The target is a DinB-like domain-containing protein from Bacteroidota, and the sequence used may be just one domain of it.

Target sequence: MIKDCNINLTELQDLLLKLTDEQYHHKSEILSGASIGQHLRHVVEFYVCLLFGASKQKINYGNRERNLEIETNRKFAINKIMEIKNQLTTLNLNQRLFLEIESYAMDTSIERELLYNLEHSIHHQALIKVGLIEQHIGDLVTEEFGVAPSTIKYRKQIQY

The site combines helical residues (Asp21, Gln38, Arg41, His42, Glu45, Leu68, Glu69, Glu71, Thr72) with loop residues (Arg64 to Asn67, and Asn73), so charged and polar groups surround an exposed leucine. The binder is a nanobody, numbered sequentially along its chain.

Starting design: EVQLVESGGGLVQTGDSLRLSCAASGSLASVDEVAWFRQAPGKQRELVARVTRSGTINYADFAKVRFTISRDTAKQTVYLQMSSLRPEDTAVYYCAVDNDDTSYWGQGTQVTVSS

Co-folded model of the target and the binder:
């Protein structure tokens, strides 16, 4: 699980290295005024929320700390991803947590929340890819960018 | 749905003070973050100051002593009081608001500090 999250985060980091800051915070019409940076911020903030919650044995993504700097400063975002990747290696996958959603709390684990963050990242990557295509820079990522690993595996099986 | 308009920029001398204002078209009472950013030509947009919903204030290192962020929720306005201005403070200053995972940005106001 941690390896899969790190691979996915590396794909985001590699994209950020190829973008200009103007491309990063450009407001996309197809995304209803959202930028690539806004989608990237959502992914980064959720991982930060998970890491903070691991120390507190409690996660609330709705009450997570917001940081506009992530969506507007590409170098800052790259550094945040690097910090996340380093901290992920210290997690205990079997650690139990509580997930709070409005008036509910439910049992969860680090491994379950890592899976959620991976799927959440893939979702935002698919939207980022739309933003890249709108700017005529869709070739900065592969066809697998923003595609679930199970879908990639299925496509390879059909081709053989 | 929130529109932001910055004002109060201009040309000033080293050592001067300026107060920037950011008028919001909607409520600032329940927003998740209000902030000032700046961008000099050829540089990255950088945080100046922010206020969270809980009232926590963060300043960039260059701003900690010389700048003050505040807001007046009754007037739907965010302020940046800048003192002891230096030529390196020359930039376009942007007001930003985050609410429920949606960010809103103003058009910016130019501040130019001459030696």

All structures and binding outcomes here are computed predictions, and none comes from an assay. Each trial mutates the working design, meaning the best so far, and is compared with it.

The first trial, D101Q in CDR3, is predicted to leave the binder about as able to bind. Asp101 lies against target His42 and forms salt bridges with Arg64 and Arg66, though near the like-charged Glu45. Gln101 holds no lasting contact, but binder Asp100 pairs with target Arg66, and binder Thr102 and the Ser103 backbone hydrogen-bond to Gln38, which may compensate. Asp101 stays.

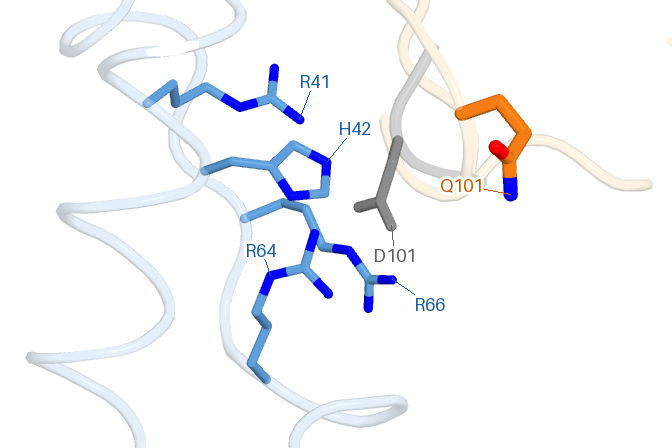
D101Q near target Arg41, His42, Arg64 and Arg66, with the old side chain gray, the new one orange and target residues blue. These views use one predicted model apiece and draw its polar contacts as dashes; only those that persist from model to model count as bonds in the text.

S103R, also in CDR3, likely makes a much looser binder. Ser103 hydrogen-bonds to target Gln38 and Glu71. Arginine could in principle pair with that glutamate, but the variant has no reliable placement, perhaps because the side chain is too long. It is dropped.

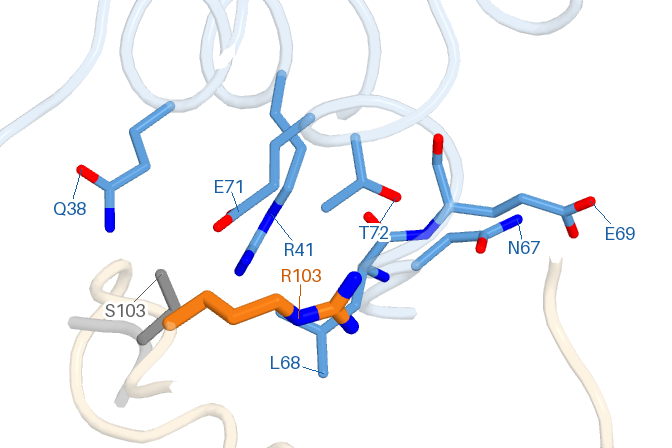
S103R laid onto the earlier design's pose, near target Gln38, Arg41, Leu68 and Glu71.

For D101I, the interface is predicted to bind far worse. Isoleucine cannot make the salt bridges to target Arg64 and Arg66, and the complex becomes uncertain. Since glutamine is tolerated, lost charge alone is an unlikely cause; a branched, nonpolar group may suit this polar patch poorly. Asp101 remains.

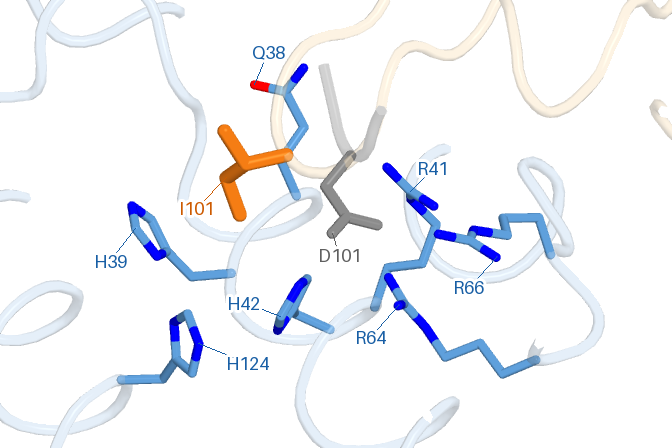
D101I among target Arg41, His42, Arg64 and Arg66.

The R50Q+D98G variant is expected to be less able to bind. Arg50 in CDR2 pairs with target Glu65 and hydrogen-bonds to the Arg66 backbone, while Asp98 in CDR3 pairs with target Arg41 and rests on Leu68. Both charges disappear and no dependable pose emerges, so the mutations cannot be judged separately. Neither is kept.

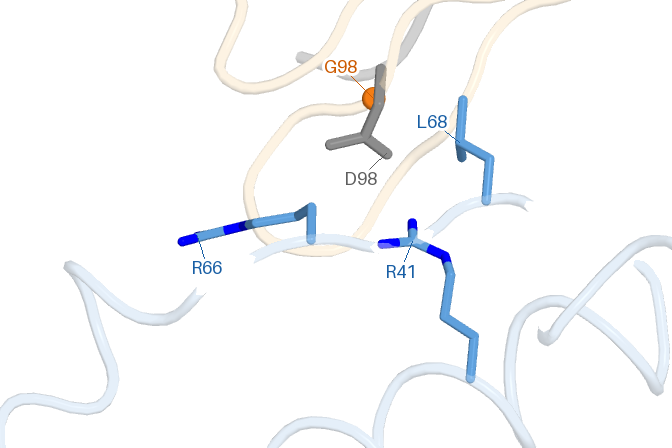
The D98G mutation near target Arg41, Arg66 and Leu68.

E33I+D98E is predicted to loosen binding greatly. Glu33 in CDR1 and Asp98 both touch target Leu68. Glutamate at 98 keeps the charge that pairs with target Arg41 but extends its reach, while isoleucine at 33 adds branching. The variant's placement is unresolved, either mutation could be responsible, and both are discarded.

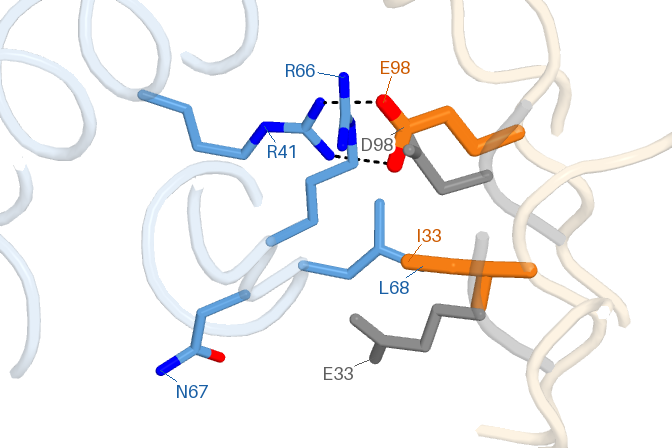
E33I+D98E beside target Arg41, Arg66, Asn67 and Leu68.

With T52Q in CDR2, the modelled interface binds better. Thr52 makes no persistent contact, whereas the longer glutamine hydrogen-bonds to the backbone of target Arg66. Binder Arg50 trades its own bond to that backbone for one to Asn67. The extra reach probably outweighs a new like-charge approach between binder Arg53 and target Arg66. T52Q joins the working design.

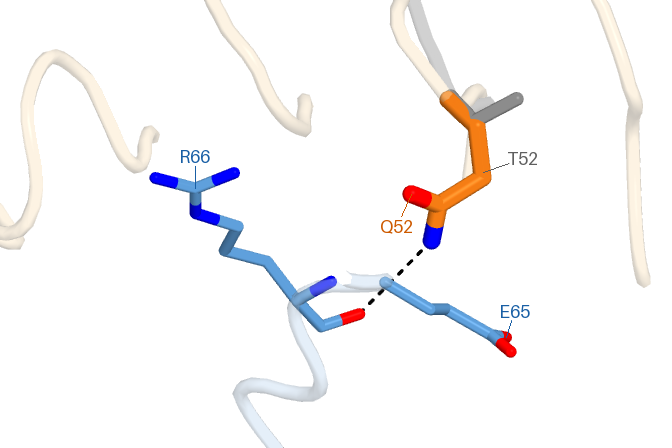
T52Q next to target Glu65 and Arg66.

S103N is predicted to leave the binder far less able to bind. Ser103 holds target Gln38 through both backbone and side chain, and also bonds to Glu71. Asparagine can hydrogen-bond too, yet yields no trustworthy pose, which suggests polarity alone is insufficient. Serine stays.

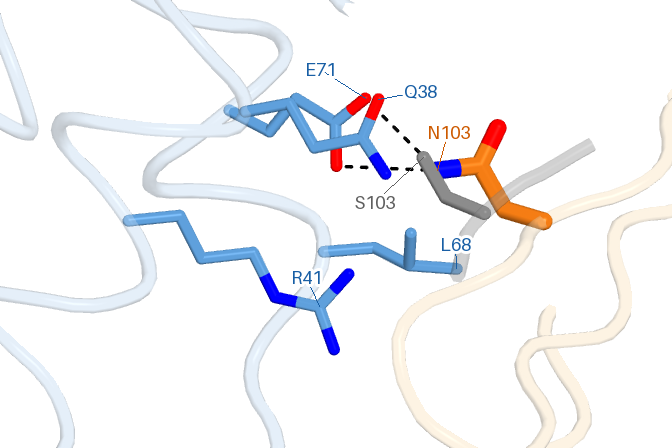
S103N near target Gln38, Arg41, Leu68 and Glu71.

A35I in CDR1 likely makes a much looser binder. Ala35 only grazes target Leu68, so a larger hydrophobic group might fill a gap. Instead the binder cannot be placed with confidence, suggesting there is little room. The mutation is dropped.

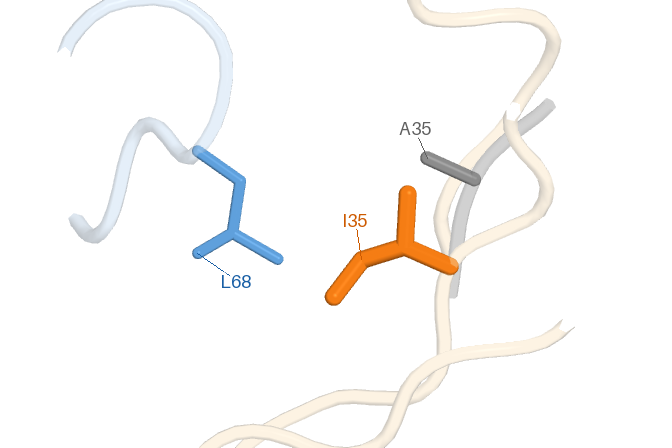
A35I beside target Leu68.

For D101H, computed binding is far worse. Asp101 offers a backbone hydrogen bond to target His42 as well as salt bridges to Arg64 and Arg66. Histidine brings a rigid ring with no negative charge, plausibly harder to accommodate than flexible glutamine, and the pose is uncertain. It is not kept.

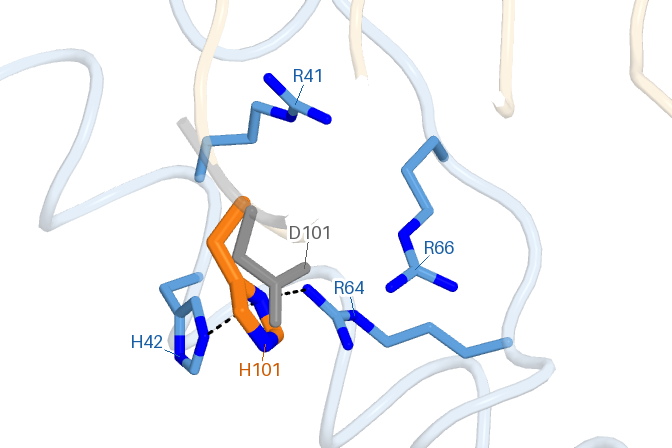
D101H among target Arg41, His42, Arg64 and Arg66.

E33I on its own is expected to leave the binder less able to bind. Glu33 touches target Leu68 and hydrogen-bonds to its backbone. Isoleucine contacts Arg66 and Leu68 but cannot make that bond. Binder Arg50 also loses target Glu65, and binder Gln52 loses the Arg66 backbone, so the branched side chain may disturb CDR2. Glu33 stays.

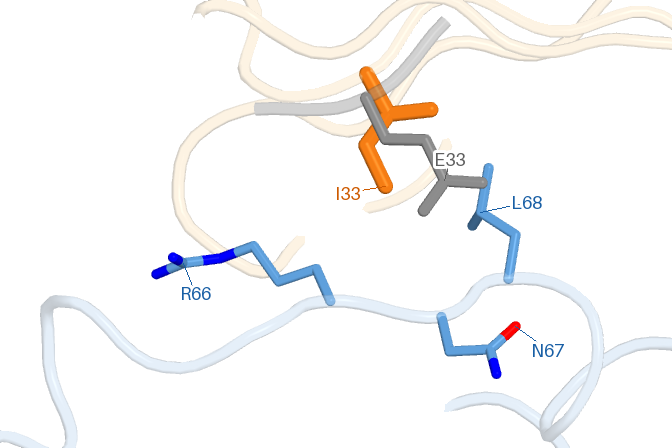
E33I against target Arg66, Asn67 and Leu68.

S103W is predicted to make a far looser binder. A large indole replaces the hydroxyl that bonds to target Gln38 and Glu71, and no credible pose results. Crowding is a likely cause, and it is rejected.

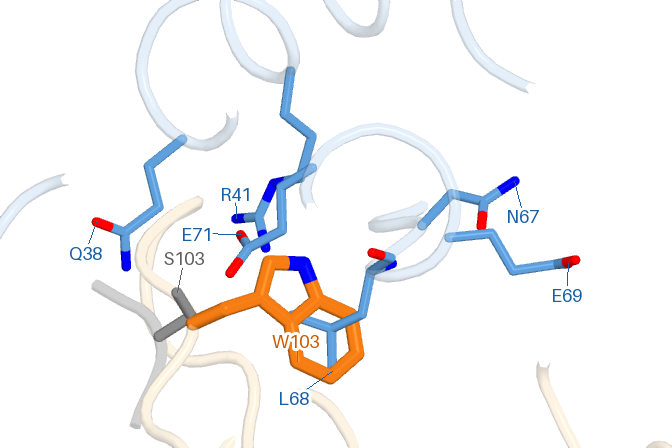
S103W laid onto the earlier design's pose, near target Gln38, Arg41, Leu68 and Glu71.

With S103T, the modelled interface binds far worse. Threonine retains a hydroxyl for target Gln38 and Glu71 and adds only a methyl group, yet the binder's placement becomes unreliable. Every replacement tried is larger than serine, which points to a tight fit. Ser103 remains.

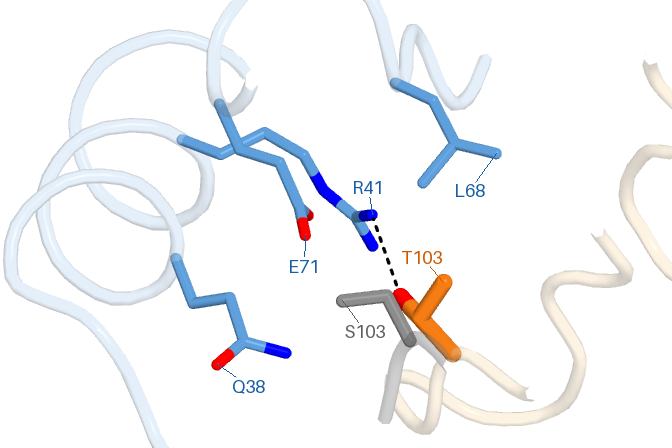
S103T near target Gln38, Arg41, Leu68 and Glu71.

The CDR1 variant D32N+V34A is predicted to be much better able to bind. Asn32 rests against target Arg66 as Asp32 did, and residue 34 has no stable target contact before or after. Binder Asp98 gains a salt bridge to Arg66 while binder Asp101 loses its own. Like-charge approaches also vanish, between binder Arg53 and target Arg66 and between binder Asp101 and target Glu45. The loops may settle differently, but the contacts do not fully explain so large a gain, and neither mutation can be credited alone. Both are carried forward.

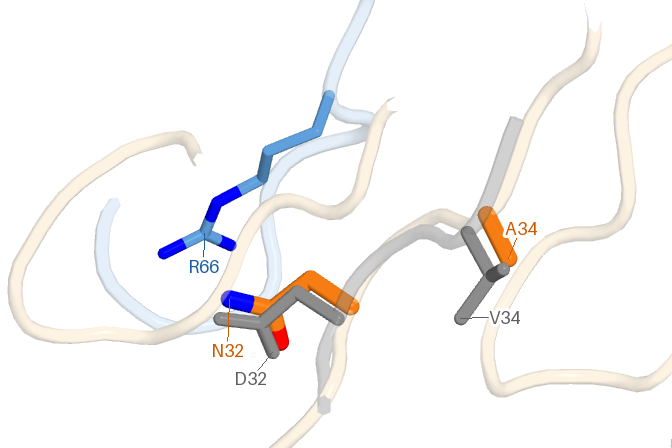
D32N+V34A, with target Arg66.

R50Y likely makes a much looser binder. In the working design, Arg50 pairs with target Glu65 and hydrogen-bonds to Asn67 and the Arg66 backbone. Tyrosine leaves the pose in doubt. Like the glutamine tried earlier, it lacks the positive charge this acidic edge appears to favor. Arg50 is retained.

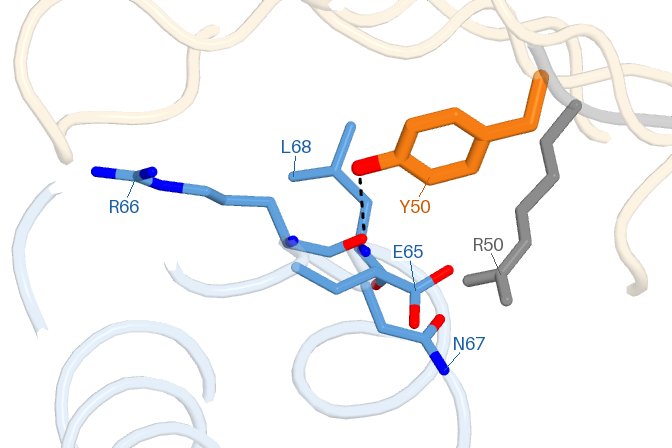
R50Y near target Glu65, Arg66, Asn67 and Leu68.

For E33M, the interface is predicted to bind better. Glu33 here touches target Arg66, Asn67 and Leu68 and bonds to the backbone of the latter two. Methionine gives up those bonds but lies along Arg66 and Leu68. Binder Arg50 gains a salt bridge to target Glu69 and closer contact with Asn67, and binder Gln52 meets Glu65, although binder Phe37 and Arg45 lose target Thr72. An unbranched, flexible hydrophobic chain may fit where isoleucine does not. E33M enters the working design.

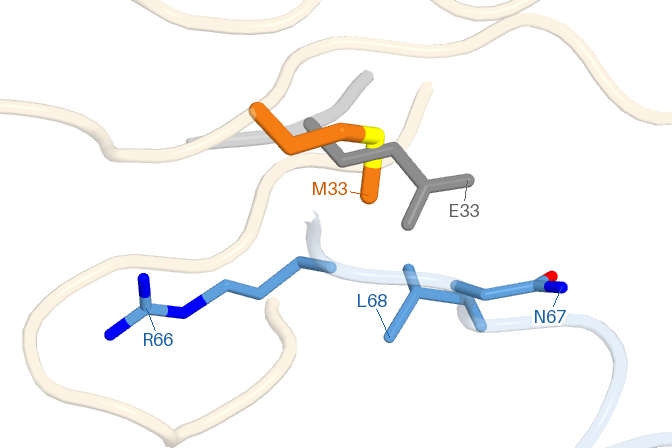
E33M against target Arg66, Asn67 and Leu68.

D101P is expected to leave the binder less able to bind. In this working design, Asp101 again pairs with both target Arg64 and Arg66, and its backbone bonds to Arg41 and His42. Proline, which has no backbone NH and stiffens the loop, keeps no regular contact. Binder Asp100 picks up Arg66, as it does with glutamine at 101, but apparently compensates only partly. Asp101 stays.

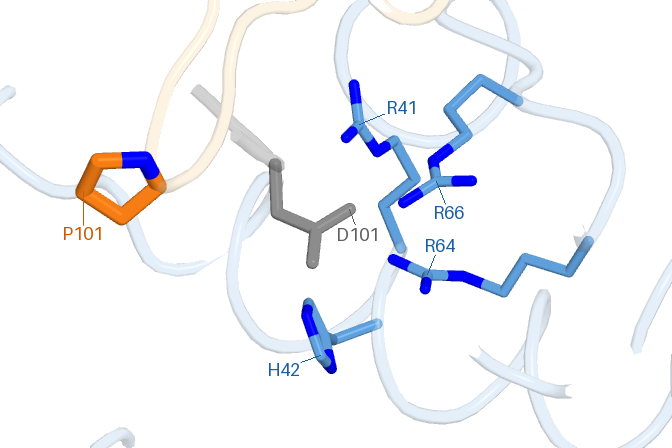
D101P among target Arg41, His42, Arg64 and Arg66.

M33S+V97L is predicted to loosen binding greatly. Met33 covers target Arg66 and Leu68, whereas serine only brushes Arg66. In CDR3, Val97's faint contact with Leu68 vanishes with leucine. Binder Asp101 loses its bridge to Arg66 and binder Ser103 loses Leu68, though binder Phe37 regains target Thr72. Uncovering Leu68 is a plausible cause, but the mutations' shares are unknown. Neither is kept.

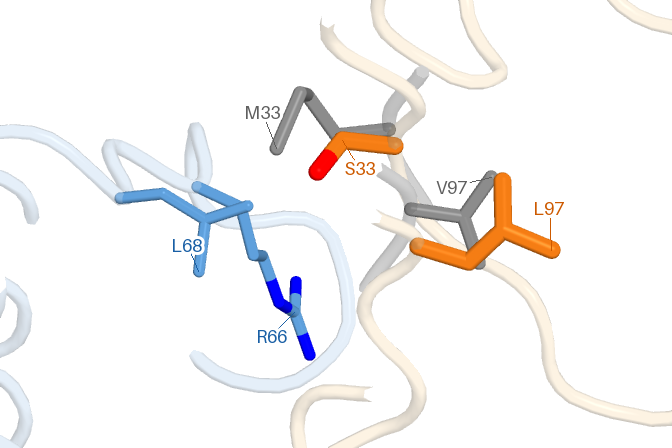
M33S+V97L near target Arg66 and Leu68.

The best design overall is D32N+E33M+V34A+T52Q. It is predicted to bind far better than the start, with a confidently modelled interface.

Final design: EVQLVESGGGLVQTGDSLRLSCAASGSLASVNMAAWFRQAPGKQRELVARVQRSGTINYADFAKVRFTISRDTAKQTVYLQMSSLRPEDTAVYYCAVDNDDTSYWGQGTQVTVSS

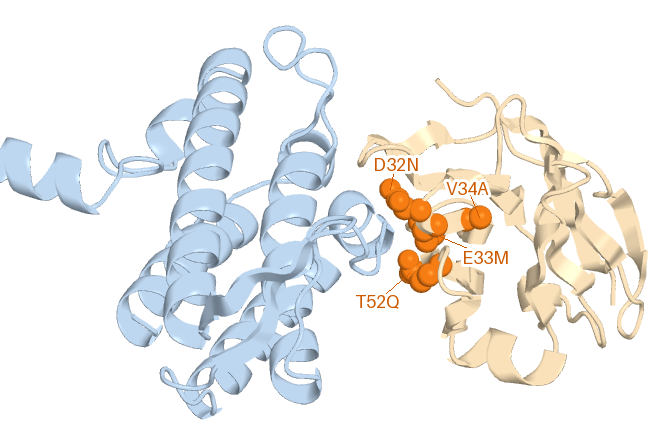
The final complex, with the target pale blue, the binder pale orange and side chains that differ from the start as orange spheres.

For this target, the predictions favor a binder that wraps the stretch from Arg64 to Glu69. Target Leu68 takes hydrophobic cover from binder Phe37 and a long, unbranched Met33. The target's arginines suit acidic CDR3 residues, with Asp98 pairing with Arg41 and Arg66, and Asp101 with Arg64 and Arg66, although glutamine is tolerated at 101. In CDR2, the predictions favor a positive Arg50 for target Glu69 and Asn67, and a long, polar Gln52 for the Arg66 backbone. Binder Ser103 supplies a small hydroxyl for target Gln38 and Glu71, while Asn32 and Ala34 are supported only as a pair.

On the framework, binder Gln44 bonds to target Asp21, Leu47 rests on Glu69 and Trp105 on Thr72, though none of these is varied. The predictions argue against anything larger than serine at binder position 103, added bulk at 35, isoleucine at 33, loss of the charge at 50, and isoleucine, histidine or proline at 101.